Interviewer: A lysine on one of the target's helices meets both an aromatic ring and hydrogen bonds from our starting antibody Fv. The target is PTS glucose transporter subunit IIB from an unclassified Mycoplasma.

Target: MTKQMTKIIFLTIITLGFIWIKWNKEKKAKNTIYQSNKLPFKVEQLVSALGTKENIDNFEVKISRLVVTVKSNNKVDTEALKELKGVSGILLSSSKVSITLGEYANETLRQLEQQVK

Starting design: VH: DVQLQESGPSLVKPSQTLSLTCSVTGDSVSDYRWSWIRKFPGNRLEYMGFVRPDGSAGYNPSLKSRISITRDTSKNQYYLDLNSVTTEDTATYYCANNNMDYWGQGTLVTVSA VL: DIVLTQSPATLSVTPGNSVSLSCRASQSVEFFLHWYQQKSHESPRLLIKYATMLFSGIPSRFSGSGSGTDFTLSINSVETEDFGMYFCQQSNSSPRTFGGGTKLEIK

A model of the two together, with the target as the first chain:
């Protein structure tokens, strides 16, 4: 969505002053500029869809994706994950679930750390 | 290893309710969604629905008014009830786990007068 | 409902030859397409998960390819134990649906 990209660029420009200076000095691969501090879903729904906290071994954010290591792939409810507002993609392997969350990735990580770790 | 076993009557009369039990060993019915599938004569497979860990269910819209899927965590079983059956409900009924990599052996249910 | 159309309906093959089975979806299922084998009087057996992932314990002569709407199950050097029905199944959209099947039989 070009609209989403335009909003991200616009918000970056609005945050002027010393943020502008830091941005110019950080011309290397700093990740997505905008990250939401609110989720359009309850993190409890995500944990349930991943097979509860007992099924979660580890999780991390890579840019706009939450990557979750699980004990059993069979306990992951991919249909429920796809129904969560803010999820735009899911990739599965035998032990990992990668969830594309875009602007919601960092806040999801923060809330998971409070509920699981 | 997960094992599933269907049980229930093999013959049901039209207009009655078809009721089946799936007994699960090696995994818990409260851990993830569990499914019912049926295979008609002529090799057509139909996904009927599932029950979630919280006890809620999801159903194929073609069966929505007639189907109920429930579970009993203390017995590690889940159930299929299909109301108002007709001869067109004659099929082999399977239970399966979420990924459908473990299936029961199947039970043939015949609907006839 | 997403309709999965399998072709051909029947495929006759001499053991040792290779075959390809087609599954076409009425709308995109991304990679949420799975392949099953079912022999007479047996339950379905999962072969391929998520279009291309060979399931544990399945011989490497089986492989899957495709994404979106067009999918292929390939069997390299068919063995006599491979004869039976093959079904594709999608889990992209509720309800989950199956294809009509391809019967693989000895020529």
């Amino acid at each position: 969505m070009t609209k989403q990209m335009t909003k991200i660029i616009f918000l970056t420009i609005i945050t002027l002053g010393f943020i502008w200076i830091k941005w110019n000095k950080e011309k290397k691969a700093k990740n997505t500029i905008y990250q939401s501090n609110k989720l359009p879903f309850k993190v409890e729904q995500l944990v349930s869809a991943l097979g509860t906290k007992e099924n979660i071994d580890n999780f991390e954010v890579k840019i706009s994706r939450l990557v979750v290591t699980v004990k059993s792939n069979n306990k992951v409810d991919t249909e429920a994950l796809k129904e969560l507002k803010g999820v735009s993609g899911i990739l599965l392997s035998s032990s990992k679930v990668s969830i594309t969350l875009g602007e919601y990735a960092n806040e999801t990580l923060r809330q998971l750390e409070q509920q699981v770790k | 290893d997960v094992q599933l076993q269907e049980s229930g009557p093999s013959l049901v009369k039209p207009s009655q309710t078809l009721s089946l039990t799936c007994s699960v060993t090696g995994d818990s019915v409260s851990d993830y969604r569990w499914s019912w599938i049926r295979k008609f004569p002529g090799n057509r497979l139909e996904y009927m629905g599932f029950v979630r860990p919280d006890g809620s269910a999801g159903y194929n819209p073609s069966l929505k008014s007639r189907i109920s899927i429930t579970r009993d965590t203390s017995k590690n079983q889940y159930y299929l009830d299909l109301n108002s059956v007709t001869t067109e409900d004659t099929a082999t009924y399977y239970c399966a786990n979420n990924n459908m990599d473990y299936w029961g052996q199947g039970t043939l249910v015949t609907v006839s007068a | 409902d997403i309709v999965l159309t399998q072709s051909p309906a029947t495929l006759s093959v001499t053991p040792g030859n290779s075959v390809s089975l087609s599954c076409r979806a009425s709308q995109s299922v991304e990679f949420f397409l799975h392949w099953y084998q079912q022999k007479s009087h047996e339950s379905p057996r999962l072969l391929i998960k998520y279009a291309t992932m060979l399931f544990s314990g399945i011989p490497s002569r089986f492989s899957g390819s495709g994404s979106g709407t067009d999918f292929t199950l390939s069997i390299n050097s068919v063995e006599t134990e491979d004869f039976g029905m093959y079904f594709c199944q999608q889990s992209n959209s509720s309800p989950r649906t199956f294809g009509g099947g391809t019967k693989l039989e000895i020529k």

Designer: That is Lys82. Binder residues carry VH or VL here, and the rest are the target's. Numbering is sequential along each chain, with no antibody scheme. All structures and effects on binding are computed, not measured.

Interviewer: VH Asp31 forms a salt bridge with Lys75, and VH Tyr32 rests against that lysine. Do VH Asp31 to Trp and VH Tyr32 to Lys together make the association less stable?

Designer: No, predicted stability is about the same, so the starting design stays. Both lose Lys75, while the VH Trp31 backbone hydrogen-bonds to Ser48, VH Arg52 pairs with Glu83 and VL Phe31 meets Leu92. Gains may offset losses.

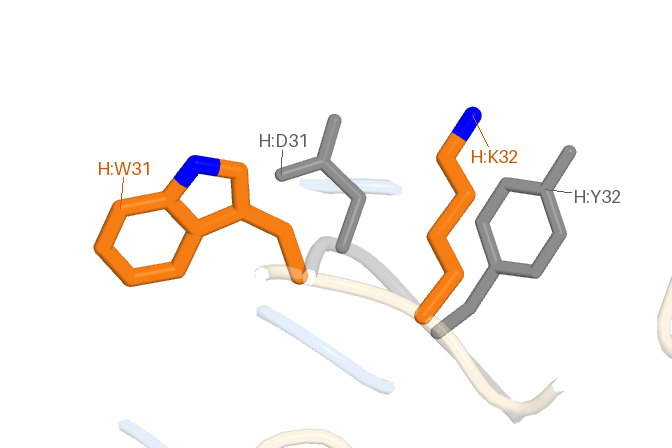
VH Asp31 to Trp and VH Tyr32 to Lys, old side chains gray and new orange, with no target residue (blue elsewhere) near enough to draw. Dashes in these pictures mark polar contacts in a single prediction; some don't hold up in repeat predictions, and the text doesn't count them.

Interviewer: What's the verdict on VH Asp31 to Lys alone, replacing that partner of Lys75?

Designer: Favourable: predicted binding improves greatly, making this the best design so far. VH Lys31 lies against Thr52, VH Tyr32 gains Gly51, and VH Arg52 pairs with Glu83. The long, flexible side chain may let the loop settle better.

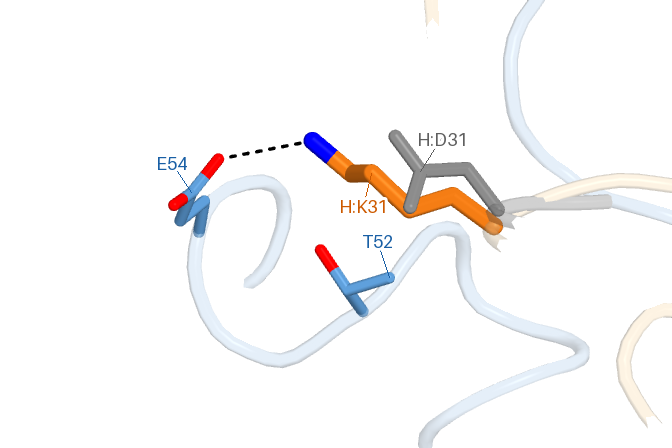
VH Asp31 to Lys, with Thr52 and Glu54.

Interviewer: VH Pro53 grazes Ser48. Does VH Pro53 to Asn make binding less effective?

Designer: Yes, far less effective, as modelled. The asparagine hydrogen-bonds to Ser48, but VH Lys31 loses Thr52. Proline's rigidity may matter more than that bond.

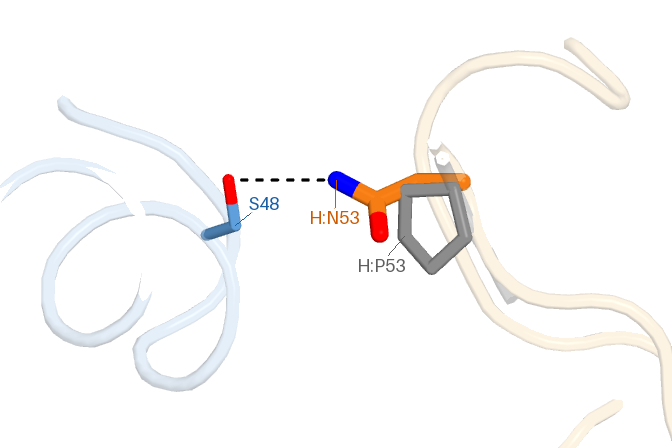
VH Pro53 to Asn, with Ser48.

Interviewer: Imagine VH Pro53 to Ser, beside Ser48, plus VL Phe32 to Trp, replacing a ring against Thr78 and Lys82. How would affinity compare?

Designer: Predicted affinity is much lower. No reliable bound arrangement emerges, and neither mutation can be blamed alone.

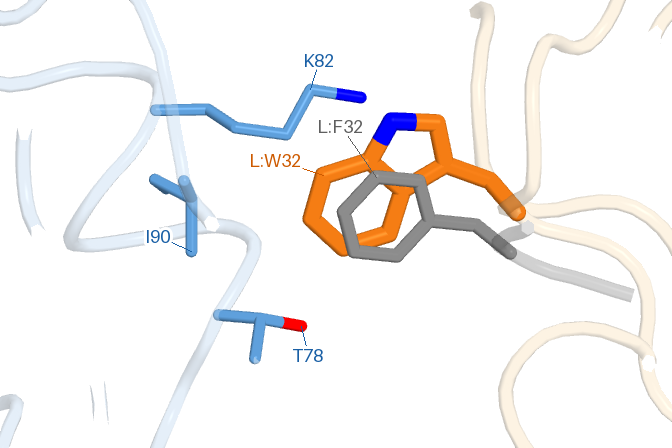
VL Phe32 to Trp, with Thr78, Lys82 and Ile90.

Interviewer: Does VL Phe32 to Lys, at that same contact, retain, exceed or fall short of the binding of the best design so far?

Designer: It falls far short in the prediction, with no dependable placement. A positive charge beside Lys82 is plausibly unwelcome.

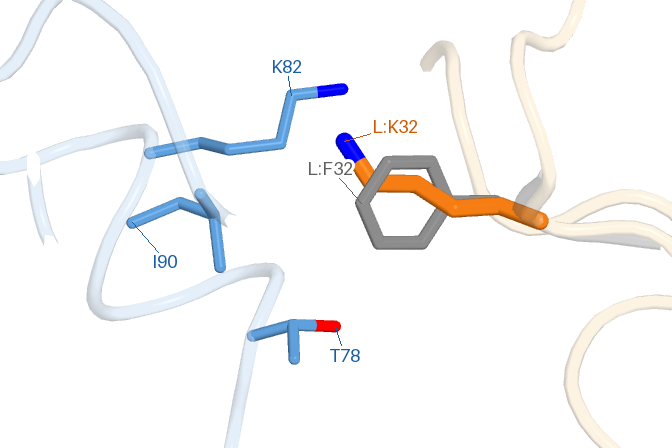
VL Phe32 to Lys, with Thr78, Lys82 and Ile90.

Interviewer: VL Phe31 has no consistent contact. What should we expect from VL Phe31 to Gln?

Designer: Likely comparable binding, so it isn't adopted here. Glutamine lies against Leu92 and hydrogen-bonds to its backbone, and VL Phe32 reaches Ile90. VH Tyr32 loses Lys75, perhaps cancelling the gain.

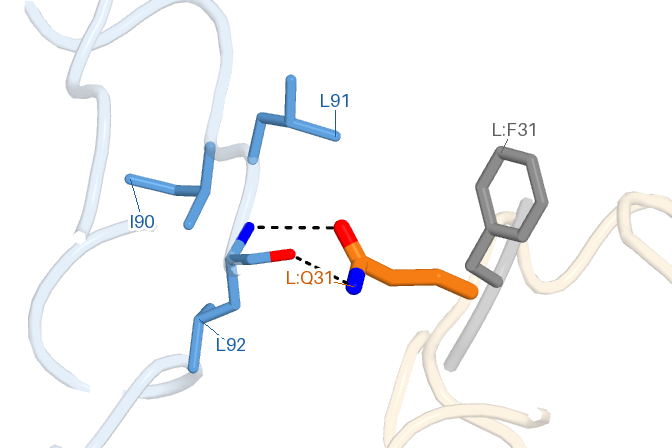
VL Phe31 to Gln, with Ile90, Leu91 and Leu92.

Interviewer: VH Tyr32 sits against Gly51 and Lys75. Does VH Tyr32 to Val destabilize the association?

Designer: Yes, it is predicted to be much less stable. Valine only skims Ser48 and Thr52, and probably lacks the ring's reach.

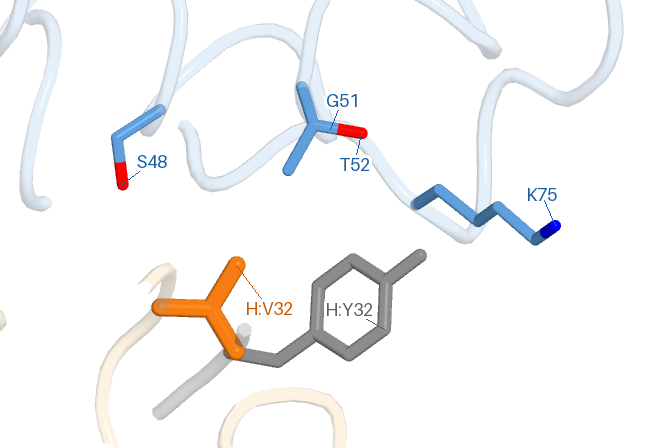
VH Tyr32 to Val, with Ser48, Gly51, Thr52 and Lys75.

Interviewer: VH Asn98 brushes Val76, Asp77 and Glu79, while VL Phe32 covers Thr78 and Lys82. What's the verdict on VH Asn98 to Ser with VL Phe32 to Tyr?

Designer: Unfavourable, with weaker predicted binding. The serine hydrogen-bonds to Asp77, but the tyrosine keeps only Lys82, and VH Arg33 no longer presses against Asp77. Looser packing may be responsible, through either mutation.

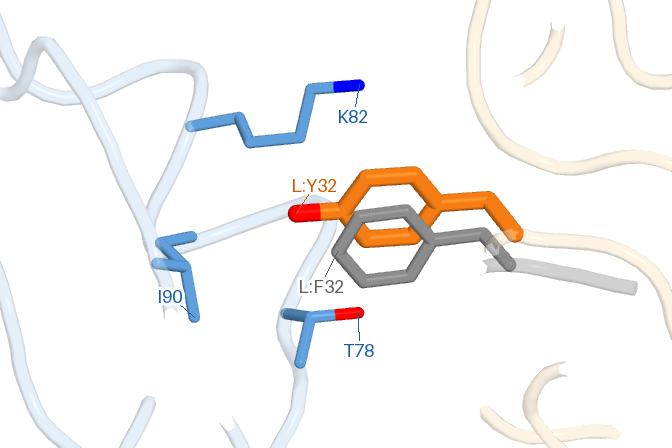
VL Phe32 to Tyr, with Thr78, Lys82 and Ile90.

Interviewer: Does VH Asn98 to Leu, at that lightly engaged position, make the binder less effective?

Designer: No, about equally effective in the prediction, so asparagine stays. Leucine nestles against Lys75 and Asp77, while VH Arg33 trades packing at Asp77 and Ala80 for a salt bridge with Glu79. It looks like an even exchange.

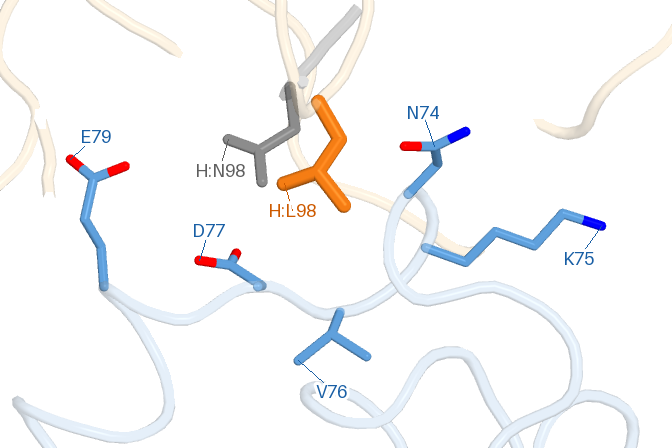
VH Asn98 to Leu, with Asn74, Lys75, Val76, Asp77 and Glu79.

Interviewer: VL Asn92 hydrogen-bonds to Lys82 through backbone and side chain. With only VL Asn92 to Gln, how would affinity compare?

Designer: Computed affinity is roughly unchanged, and the mutation is left out. The longer amide keeps those bonds, which probably explains the tolerance.

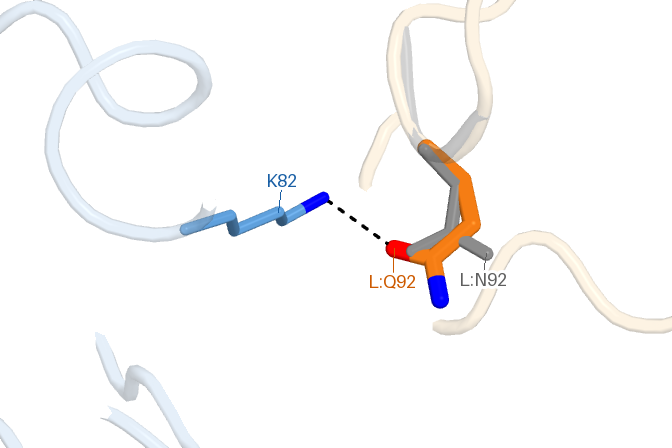
VL Asn92 to Gln, with Lys82.

Interviewer: VH Arg33 lies against Asp77 and Ala80 and forms salt bridges with Asp77 and Glu83. Does VH Arg33 to Glu retain binding?

Designer: Predicted binding falls far short, with no trustworthy bound structure. An acid facing those acids is probably repelled.

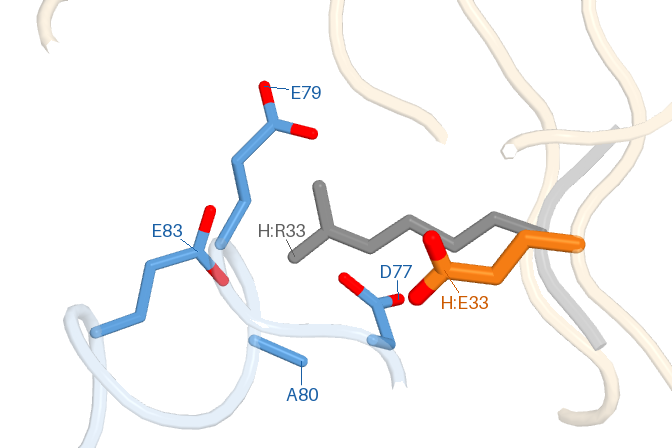
VH Arg33 to Glu, overlaid on the earlier pose, with Asp77, Glu79, Ala80 and Glu83.

Interviewer: What is expected of VL Phe32 to Gln, replacing the ring on Thr78 and Lys82?

Designer: Binding is likely to be severely impaired. Glutamine hardly reaches either residue, suggesting that losing the ring is costly even without adding charge.

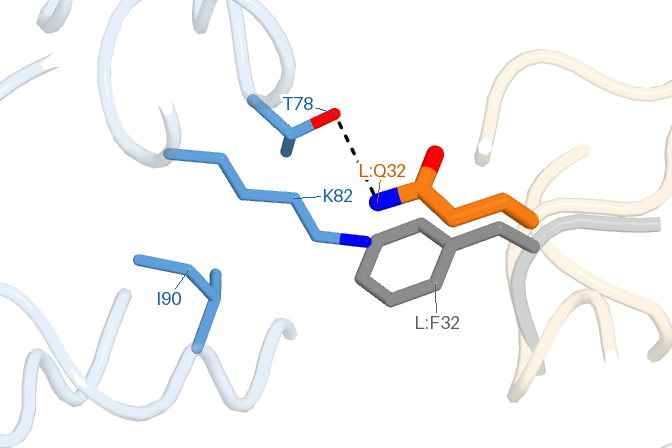
VL Phe32 to Gln, with Thr78, Lys82 and Ile90.

Interviewer: VL Phe31 lacks a steady partner, and VL Phe55 grazes Asn74. Do VL Phe31 to Gln and VL Phe55 to Tyr together make the association less stable?

Designer: No, it is predicted to be more stable, and both join VH Lys31 in the best design so far. Glutamine again bonds to the Leu92 backbone, VL Phe32 gains Ile90, and VH Tyr32 loses Lys75. Glutamine alone is neutral, so VL Tyr55 seems to contribute, at least in this pairing. It still only grazes Asn74, so the contacts don't explain how.

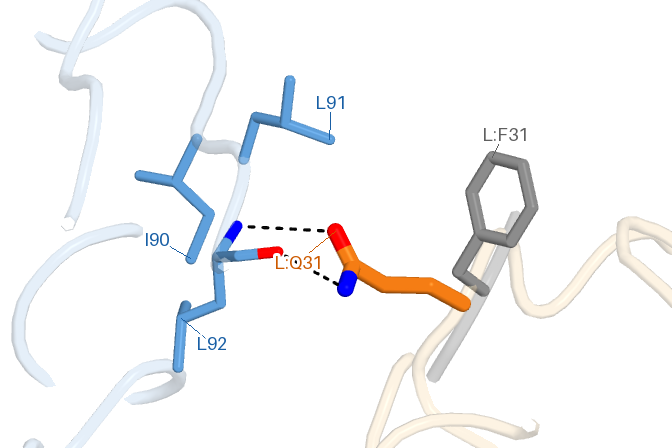
VL Phe31 to Gln, with Ile90, Leu91 and Leu92.

Interviewer: VH Arg33 bridges Asp77 and Glu83, and VH Asn99 hydrogen-bonds to Asn74. What's the verdict on VH Arg33 to Lys with VH Asn99 to Gln?

Designer: Unfavourable, with much weaker modelled binding. Glutamine bonds to the backbone of Asn74 and Val76, but lysine keeps only Asp77, and VH Arg52 also loses Glu83. Leaving Glu83 unpaired may be the cost, though the mutations aren't separated.

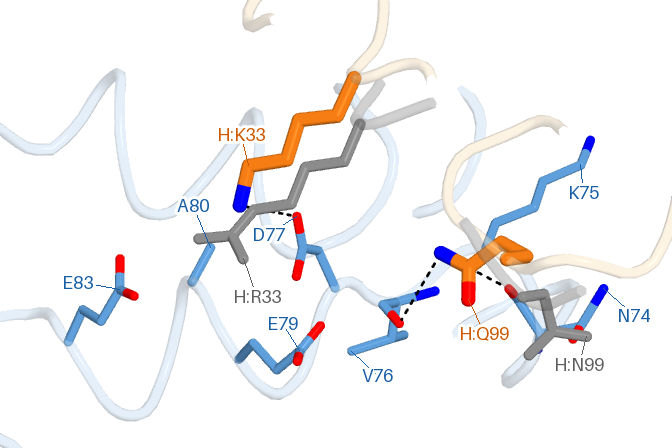
VH Arg33 to Lys and VH Asn99 to Gln, with target residues including Asn74, Val76, Asp77 and Glu83.

Interviewer: VH Tyr32 now rests on Gly51. Does VH Tyr32 to Phe make binding less effective?

Designer: No, it is predicted to be about as effective, and tyrosine stays. Phenylalanine covers Gly51 and Lys75, so the hydroxyl appears dispensable.

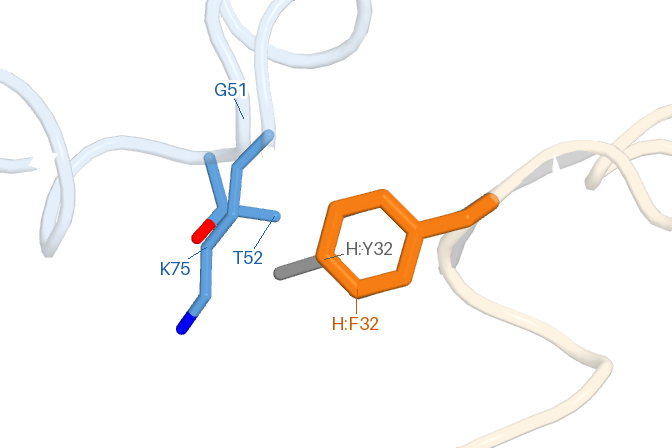
VH Tyr32 to Phe, with Gly51, Thr52 and Lys75.

Interviewer: Imagine VL Gln31 to Ile, replacing the partner of the Leu92 backbone. How would affinity compare?

Designer: Predicted affinity is lower. Isoleucine finds no lasting contact, and VL Phe32 loses Ile90. The missing hydrogen bond may matter here, although phenylalanine does about as well without it in the earlier background.

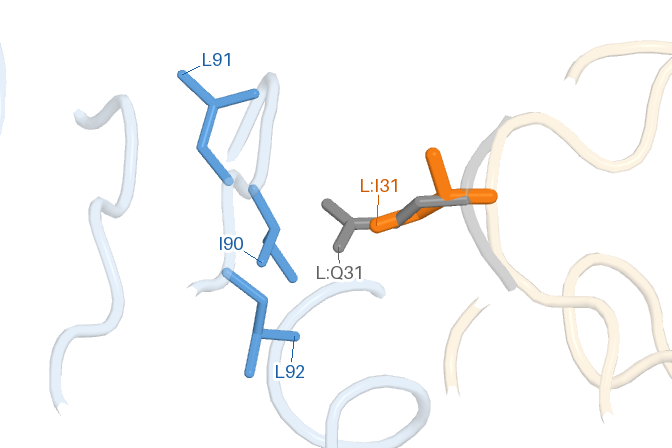
VL Gln31 to Ile, with Ile90, Leu91 and Leu92.

Interviewer: Does VH Pro53 to His, at the faint Ser48 contact, retain, exceed or fall short of the best design so far?

Designer: Its computed binding falls short. Histidine leans on Ser48, but VH Arg33 loses its packing against Asp77. Again, proline may hold a useful loop shape.

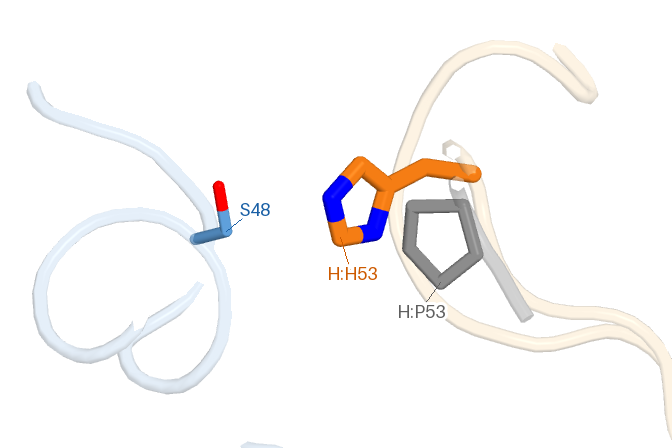
VH Pro53 to His, with Ser48.

Interviewer: Which design is best overall?

Designer: The one combining VH Asp31 to Lys, VL Phe31 to Gln and VL Phe55 to Tyr. It is predicted to bind far better than the start, with a confidently modelled interface.

Final design: VH: DVQLQESGPSLVKPSQTLSLTCSVTGDSVSKYRWSWIRKFPGNRLEYMGFVRPDGSAGYNPSLKSRISITRDTSKNQYYLDLNSVTTEDTATYYCANNNMDYWGQGTLVTVSA VL: DIVLTQSPATLSVTPGNSVSLSCRASQSVEQFLHWYQQKSHESPRLLIKYATMLYSGIPSRFSGSGSGTDFTLSINSVETEDFGMYFCQQSNSSPRTFGGGTKLEIK

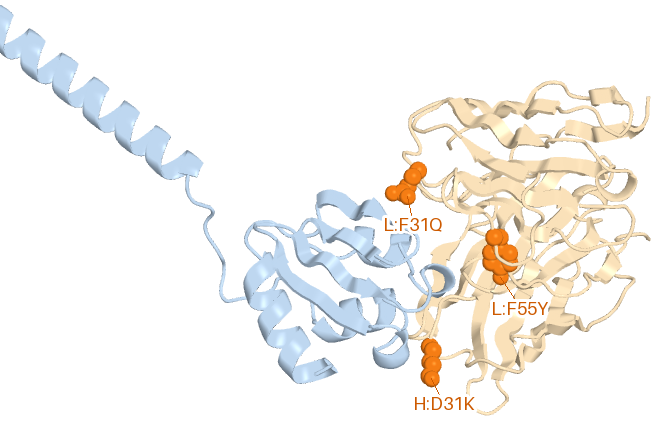
The final complex, target pale blue and binder pale orange, with mutated side chains as orange spheres.

Interviewer: What does this target want from a binder?

Designer: The predictions favour positive charge facing its acidic patch: VH Arg33 at Asp77 and Glu83, VH Arg52 at Glu83, and VL Arg96 at Glu79. They favour rings for packing, with VL Phe32 across Thr78, Lys82 and Ile90, VL Tyr50 at Thr78 and Leu92, and tyrosine or phenylalanine at VH position 32. Amides supply hydrogen bonds: VH Asn99 to Asn74, VL Gln31 to the Leu92 backbone, and asparagine or glutamine at VL position 92 to Lys82.

They also favour VH Lys31 beside Thr52, and VL Tyr55 in company with VL Gln31. They argue against an acid at VH position 33, losing the ring at position 32 of either chain, or replacing VH Pro53, even when the replacement adds a contact.